User: The target is an acetyltransferase from Rhodococcus rhodnii.

Target sequence: MTDTTVVDDPDNSRFVLRVGDAIAAFAEYRDEGAAREFFHTVTEPDFRGRGLARTLVEHALDDAEHRGLRVVPTCEYVAKVVSGEPRYQALVDG

Starting nanobody, numbered sequentially along the chain: QVQLQESGGGLVQAGGSLRLSCAASGTTVSDNIVGWYRQAPGKEREFVATILRRGSTYYADSVKGRFTISRDNAKNTVYLQMNSLKPEDTAVYYCAVLDMVRGFLFYWGQGTQVTVSS

Backbone model:
Amino acid sequence: MTDTTVVDDPDNSRFVLRVGDAIAAFAEYRDEGAAREFFHTVTEPDFRGRGLARTLVEHALDDAEHRGLRVVPTCEYVAKVVSGEPRYQALVDG
Amino acid sequence: QVQLQESGGGLVQAGGSLRLSCAASGTTVSDNIVGWYRQAPGKEREFVATILRRGSTYYADSVKGRFTISRDNAKNTVYLQMNSLKPEDTAVYYCAVLDMVRGFLFYWGQGTQVTVSS
Repeated sequence: MTDTTVVDDPDNSRFVLRVGDAIAAFAEYRDEGAAREFFHTVTEPDFRGRGLARTLVEHALDDAEHRGLRVVPTCEYVAKVVSGEPRYQALVDG
Repeated sequence: QVQLQESGGGLVQAGGSLRLSCAASGTTVSDNIVGWYRQAPGKEREFVATILRRGSTYYADSVKGRFTISRDNAKNTVYLQMNSLKPEDTAVYYCAVLDMVRGFLFYWGQGTQVTVSS
């Protein structure tokens, strides 16, 4: 019954993870051409320690891959996730 | 083996300027993504600025227009020019390299203190 969803919120340039109706985490981005910079990731205090930030960021990176975007990981957490997976490493804008 | 040495921090009055330097060894700044991050007391470390291999630069909104990242490839050094400093810029500033040659490893410097007094 636990509803965890991740959706792109392009009006606010962020991916949002919700648990039920509550926003539990979000990853902010900005685009320049075909490059998507992920510059800020927040997990709300009551939702920390559940792996939600990783779920959120992996979804956002999978979406970038599907769209053919290059990724600029200026957020430390996004850079950590990218560094751990060869498929995400291939997305990094050089 | 990778070493990053920050310098140029100090005490400055609001409205002043500082230039931070990050001298790298064991890695080449022009082959990698290099950036500046900062951590204020009681806060999480946050992104400040980055420069990509091709020279493109990215900035946190809070510093855009006031800070400039640059590099000198001959000295293997990355700089952060900080103008119009505010008390909220007070933090330890860290240089970081995402070393794309060594398998996407993050390396951090020891940090340099910047204190902006009102």

Model: All structures and binding outcomes here are predictions from computer models of the interface, not measurements.

User: What does the first trial, R53→S in the binder's CDR2, do?

Model: It is predicted to bind better. Arginine rests against the target's G94, whereas with serine the two backbones form a hydrogen bond. The smaller side chain may let the loop settle more favorably, although the binder's M100 loses contact with target V92. The replacement is kept.

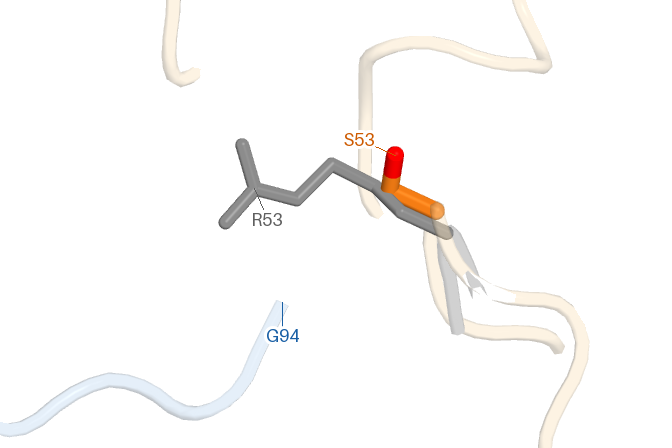
R53→S beside target G94, with the old side chain gray, the new one orange and the target blue. Only one of the repeated predictions is pictured each time, with dashes for its possible hydrogen bonds; the description keeps to bonds found in a majority of the models.

User: And R54→K, next along the loop?

Model: This is predicted to be neutral, so arginine stays. Lysine preserves the salt bridge to target D93 and the backbone hydrogen bond and packing with G94. It avoids arginine's proximity to the target's like-charged R70, but the binder's S53 and M100 lose contacts with G94.

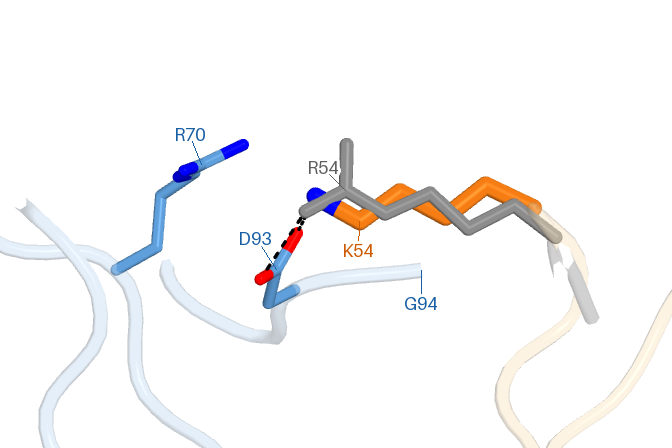
R54→K with target R70, D93 and G94.

User: What about L98→F in CDR3?

Model: It comes out behind the best design so far in the prediction. Leucine only grazes target P73 and S83, while phenylalanine packs against both, plus V82 and V92. However, the binder's F104 loses its contact with V92, so the added ring may be crowding a neighbor.

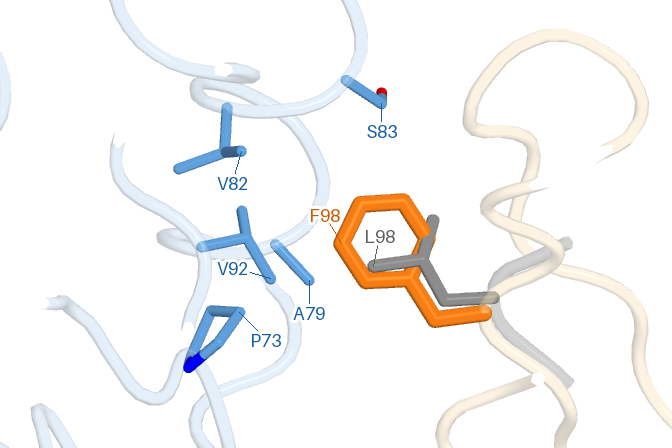
L98→F among target P73, A79, V82, S83 and V92.

User: How does F104→V, also in CDR3, fare?

Model: The variant is predicted to bind worse. Phenylalanine covers target S83, Q89 and V92, and valine retains S83 and Q89 but falls short of V92. New hydrogen bonds from binder S53 and G103 to the target apparently do not make up for the missing ring.

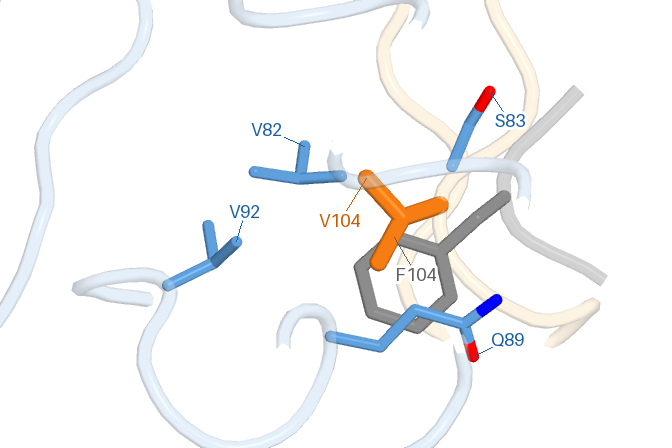
F104→V facing target V82, S83, Q89 and V92.

User: And F104→I?

Model: Isoleucine is also inferior by the score. It merely brushes target S83 and gives up the packing on Q89 and V92. Hydrophobic character alone seems insufficient here, and the ring's breadth and flat shape probably matter too.

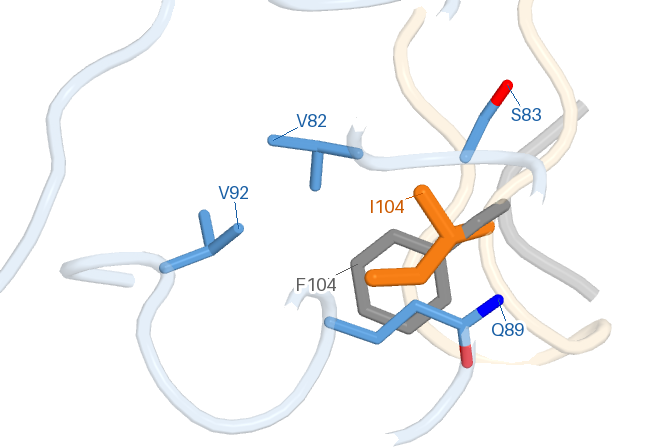
F104→I with target V82, S83, Q89 and V92.

User: What happens with Y58→N in CDR2?

Model: The replacement is predicted to be deleterious. Tyrosine lies across E37 and V72 on the target's strands, while the shorter, polar asparagine touches only E37. Uncovering the nonpolar V72 is a plausible cost.

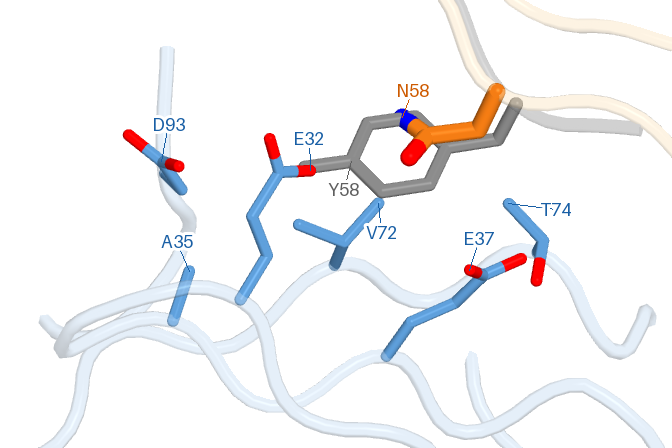
Y58→N near target E32, E37 and V72.

User: What does I33→Q do in CDR1?

Model: It comes out ahead in the prediction. Isoleucine makes only glancing contact with target V92 and D93. Glutamine packs on target P73 and hydrogen-bonds to its backbone, suggesting that a longer side chain with a polar tip suits this spot. The binder's L52 also gains contact with target G94, and its M100 shifts from G94 to V92. The best design so far now carries Q33 and S53.

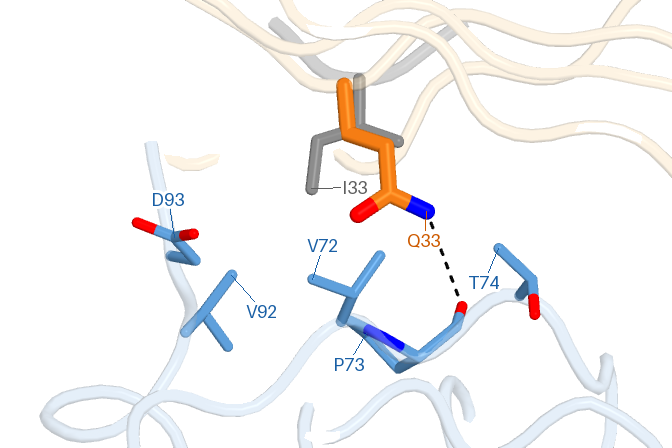
I33→Q with target V72, P73, T74, V92 and D93.

User: On that design, how does F104→N do?

Model: It is predicted to bind far worse. Asparagine touches target Q89 and hydrogen-bonds to its backbone, but abandons phenylalanine's packing on S83 and V92. A polar bond seems a poor exchange for broad nonpolar coverage of this patch.

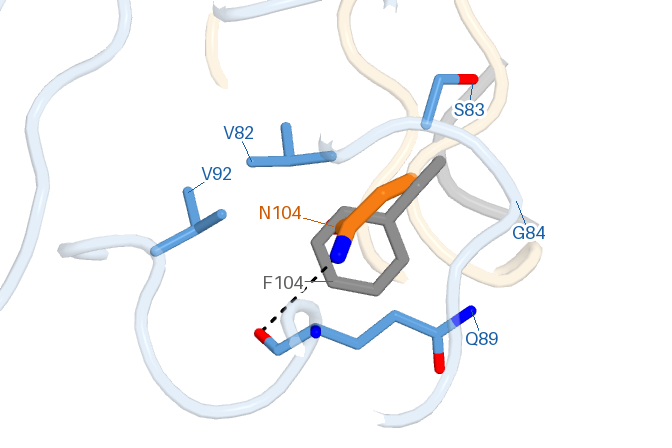
F104→N near target V82, S83, Q89 and V92.

User: And F104→S?

Model: Serine falls far behind in the prediction. It only skims target S83, G84 and Q89, probably being too small to cover the surface the ring occupies. Farther away, binder S53 loses its packing on target G94, and binder Y59 its backbone hydrogen bond to target R30.

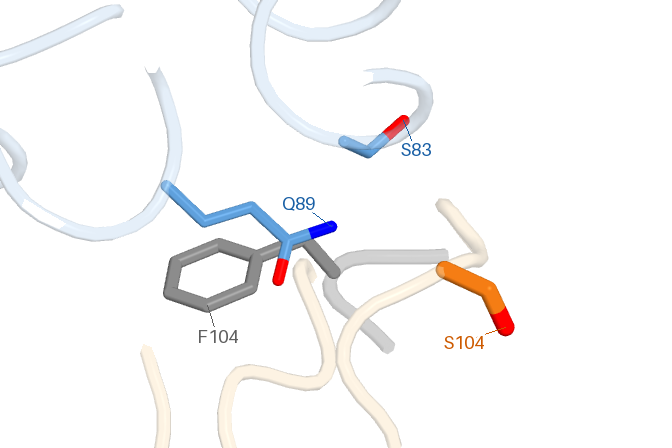
F104→S with target S83 and Q89, the earlier binder superimposed on the new pose.

User: What about a trial combining R54→K and Y58→F?

Model: The pair is predicted to be beneficial, and both replacements join the best design so far. Lysine keeps arginine's contacts with target D93 and G94. Phenylalanine, which lacks tyrosine's hydroxyl, still packs on target E37 and V72 and adds E32. Binder T50, L98 and F106 gain packing on target T74, P73 and E76, respectively. Binder R45 loses its salt bridge to target E76, while binder K64 moves clear of the like-charged target R30. The earlier neutral result for lysine points toward phenylalanine as the cause, though that comparison uses a different background.

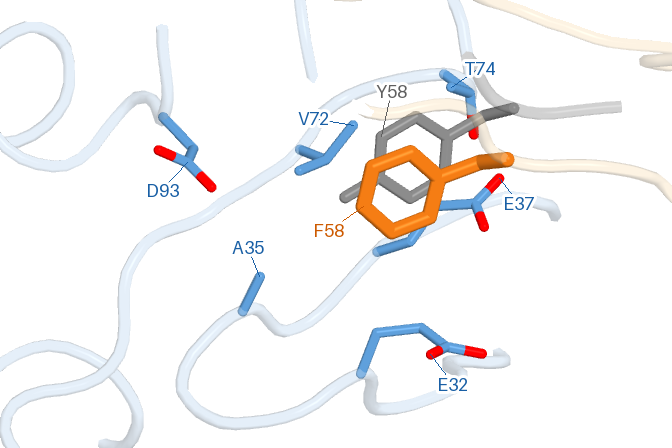
Y58→F with target E32, E37 and V72.

User: How does F104→H compare with that design?

Model: It is far inferior by the score. Phenylalanine now spans target V82, S83, Q89 and V92, whereas the histidine variant retains only S83, through packing and a backbone hydrogen bond. Binder F58, L98 and F106 also lose some packing. Histidine is aromatic but smaller and more polar, so the patch seems to need a ring that is both large and hydrophobic.

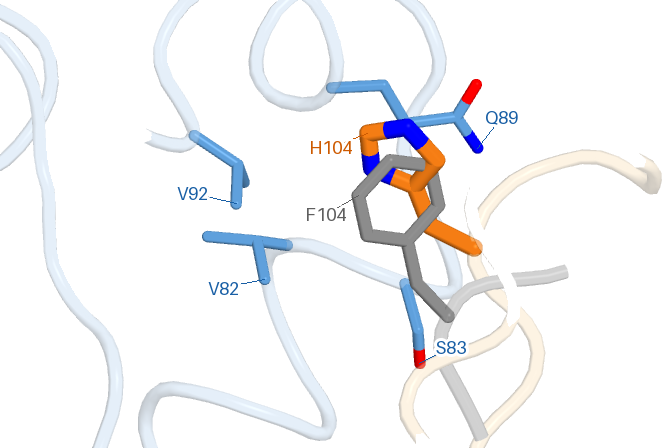
F104→H facing target V82, S83, Q89 and V92.

User: What about G103→H, just before it?

Model: This is predicted to bind worse. Glycine lightly touches target S83 and Q89, and histidine just grazes S83. At target E76, binder W108 loses a hydrogen bond while binder R45 regains its salt bridge. The local contacts explain little, though the loop may rely on glycine's flexibility.

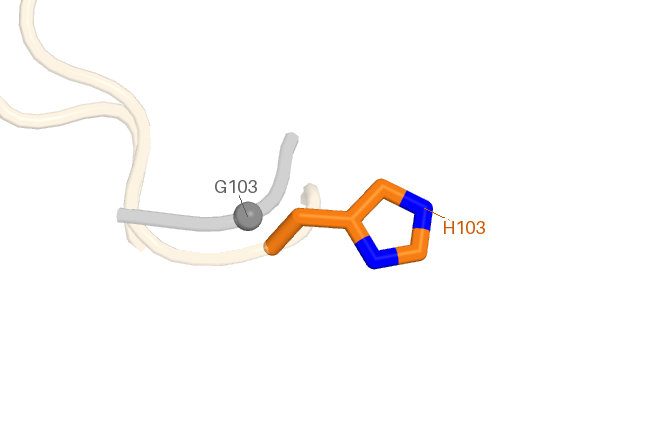
G103→H, with no target residue near enough to be drawn.

User: What does Y59→V do in CDR2?

Model: The prediction is essentially unchanged, and tyrosine stays. The backbone hydrogen bond from position 59 to target R30 gives way to a faint contact, which suggests that this bond contributes little.

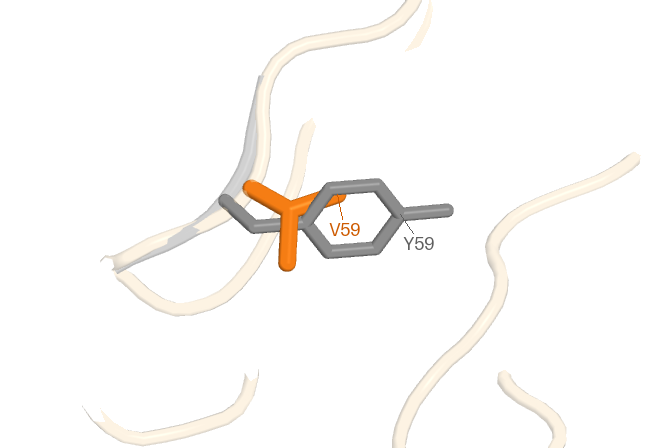
Y59→V, with no target residue in drawing range.

User: And L52→N, in the same loop?

Model: It comes out far behind in the prediction. Leucine packs against target V72, D93 and G94, but the asparagine variant yields no reliable binding pose, so its contacts cannot be described. A polar amide may be unable to replace leucine's hydrophobic contact with V72.

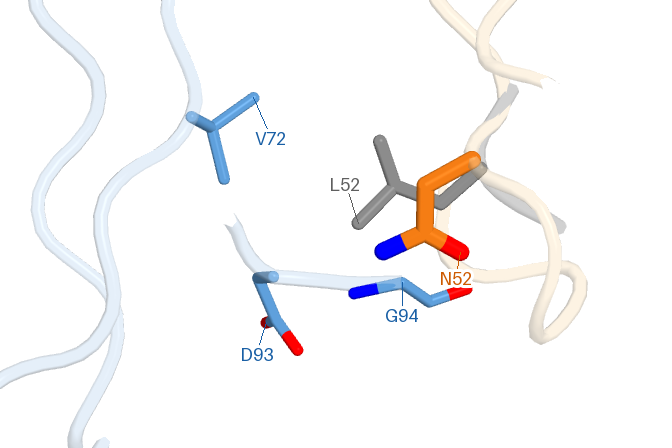
L52→N superimposed on the earlier design's pose, with target V72, D93 and G94.

User: How do S53→T and L98→I fare together?

Model: The combination is predicted to be strongly deleterious. Threonine keeps serine's contacts with target G94 and adds a hydrogen bond to its backbone. Isoleucine loses leucine's packing on target P73, only brushing P73 and A79. Binder F106 and W108 lose contacts with target E76, and binder F58 with target E32, although binder R45 regains its salt bridge. Isoleucine's branching near the backbone could disturb CDR3, but this trial cannot separate the two replacements.

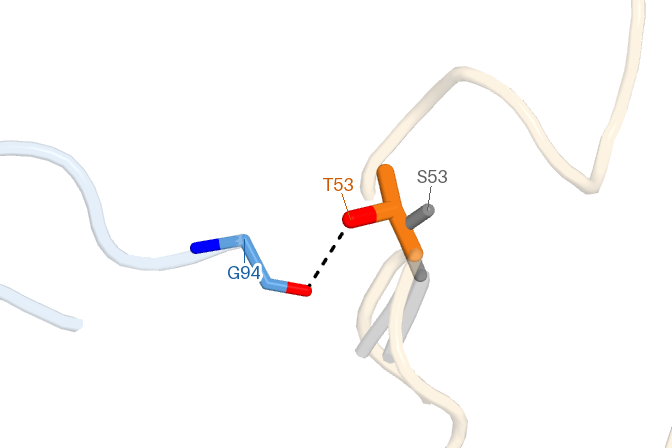
S53→T beside target G94.

User: What about Y59→L?

Model: Leucine is about level with tyrosine by the score and is not adopted. As with valine, the backbone hydrogen bond to target R30 fades to a light touch, so this position appears tolerant.

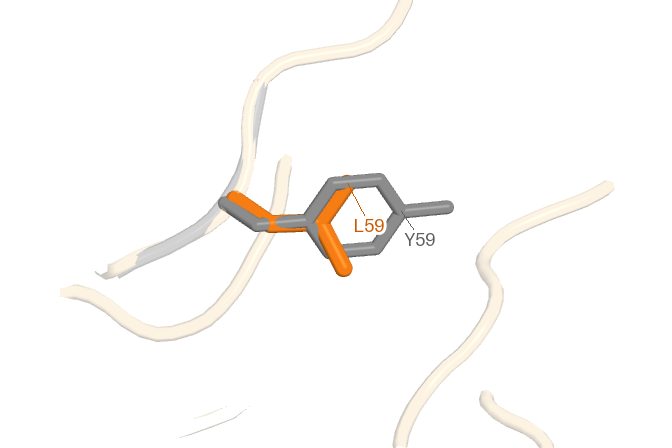
Y59→L, with no target residue close enough to show.

User: What happens with the reversal K54→R?

Model: It is predicted to be neutral, and lysine stays. Either residue forms the salt bridge to target D93 and the same contacts with G94. Since this variant retains F58 and fares about as well, the earlier paired gain can be attributed mainly to Y58→F.

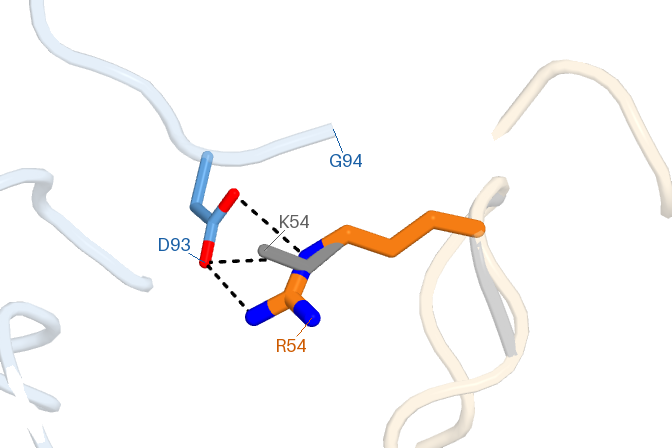
K54→R with target D93 and G94.

User: And L98→T?

Model: Threonine is predicted to bind far worse. Leucine packs on target P73, while the model cannot place the threonine variant with confidence, leaving the cause uncertain. Together with the phenylalanine result, this suggests that the position depends on leucine's particular size and shape.

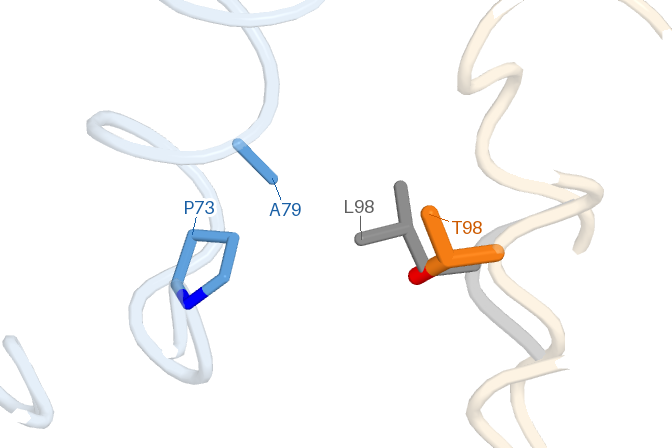
L98→T with target P73 and A79.

User: Which design is best overall, and what does this target want from a binder?

Model: The best design carries I33→Q, R53→S, R54→K and Y58→F. It is predicted to bind far better than the starting nanobody, with a confidently modelled interface.

Final sequence: QVQLQESGGGLVQAGGSLRLSCAASGTTVSDNQVGWYRQAPGKEREFVATILSKGSTFYADSVKGRFTISRDNAKNTVYLQMNSLKPEDTAVYYCAVLDMVRGFLFYWGQGTQVTVSS

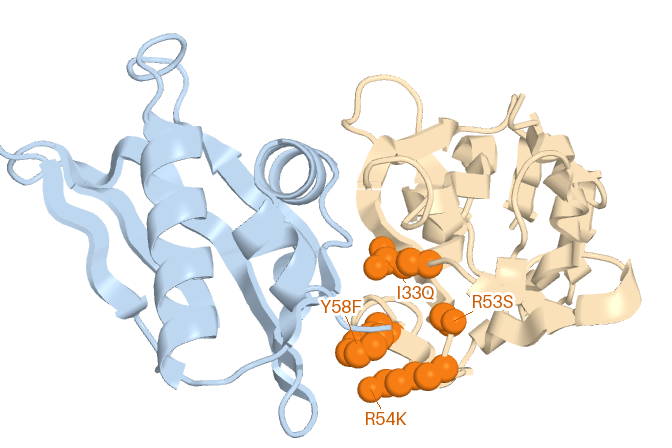
The final complex, with the target pale blue, the binder pale orange and the changed side chains as orange spheres.

The predictions favor well-fitted hydrophobic side chains at the binder's key positions. F104 covers target V82, S83, Q89 and V92, and every substitute tried there fares worse. Leucine suits position 98, against target P73, and position 52, against target V72, D93 and G94. Position 58 favors an aromatic ring over target E32, E37 and V72, with phenylalanine preferred to tyrosine.

Polar residues are favored where they meet the target's backbone or a complementary charge: glutamine at 33 for target P73, a small serine at 53 beside target G94, and lysine or arginine at 54 for target D93. Position 59 accepts tyrosine, valine or leucine.

Other binder residues support the modelled interface but are untested. Y37, F47 and T50 surround target T74, D61 pairs with target R30, M100 touches target V92, F106 rests on target E76 and A79, and W108 hydrogen-bonds to E76.

The predictions argue against shrinking the ring at 104 or making it polar, putting asparagine at 52 or 58, swapping L98 for a bulky ring or a small polar residue, and replacing G103 with histidine. They also caution against valuing an extra hydrogen bond or contact when it costs the packing around it.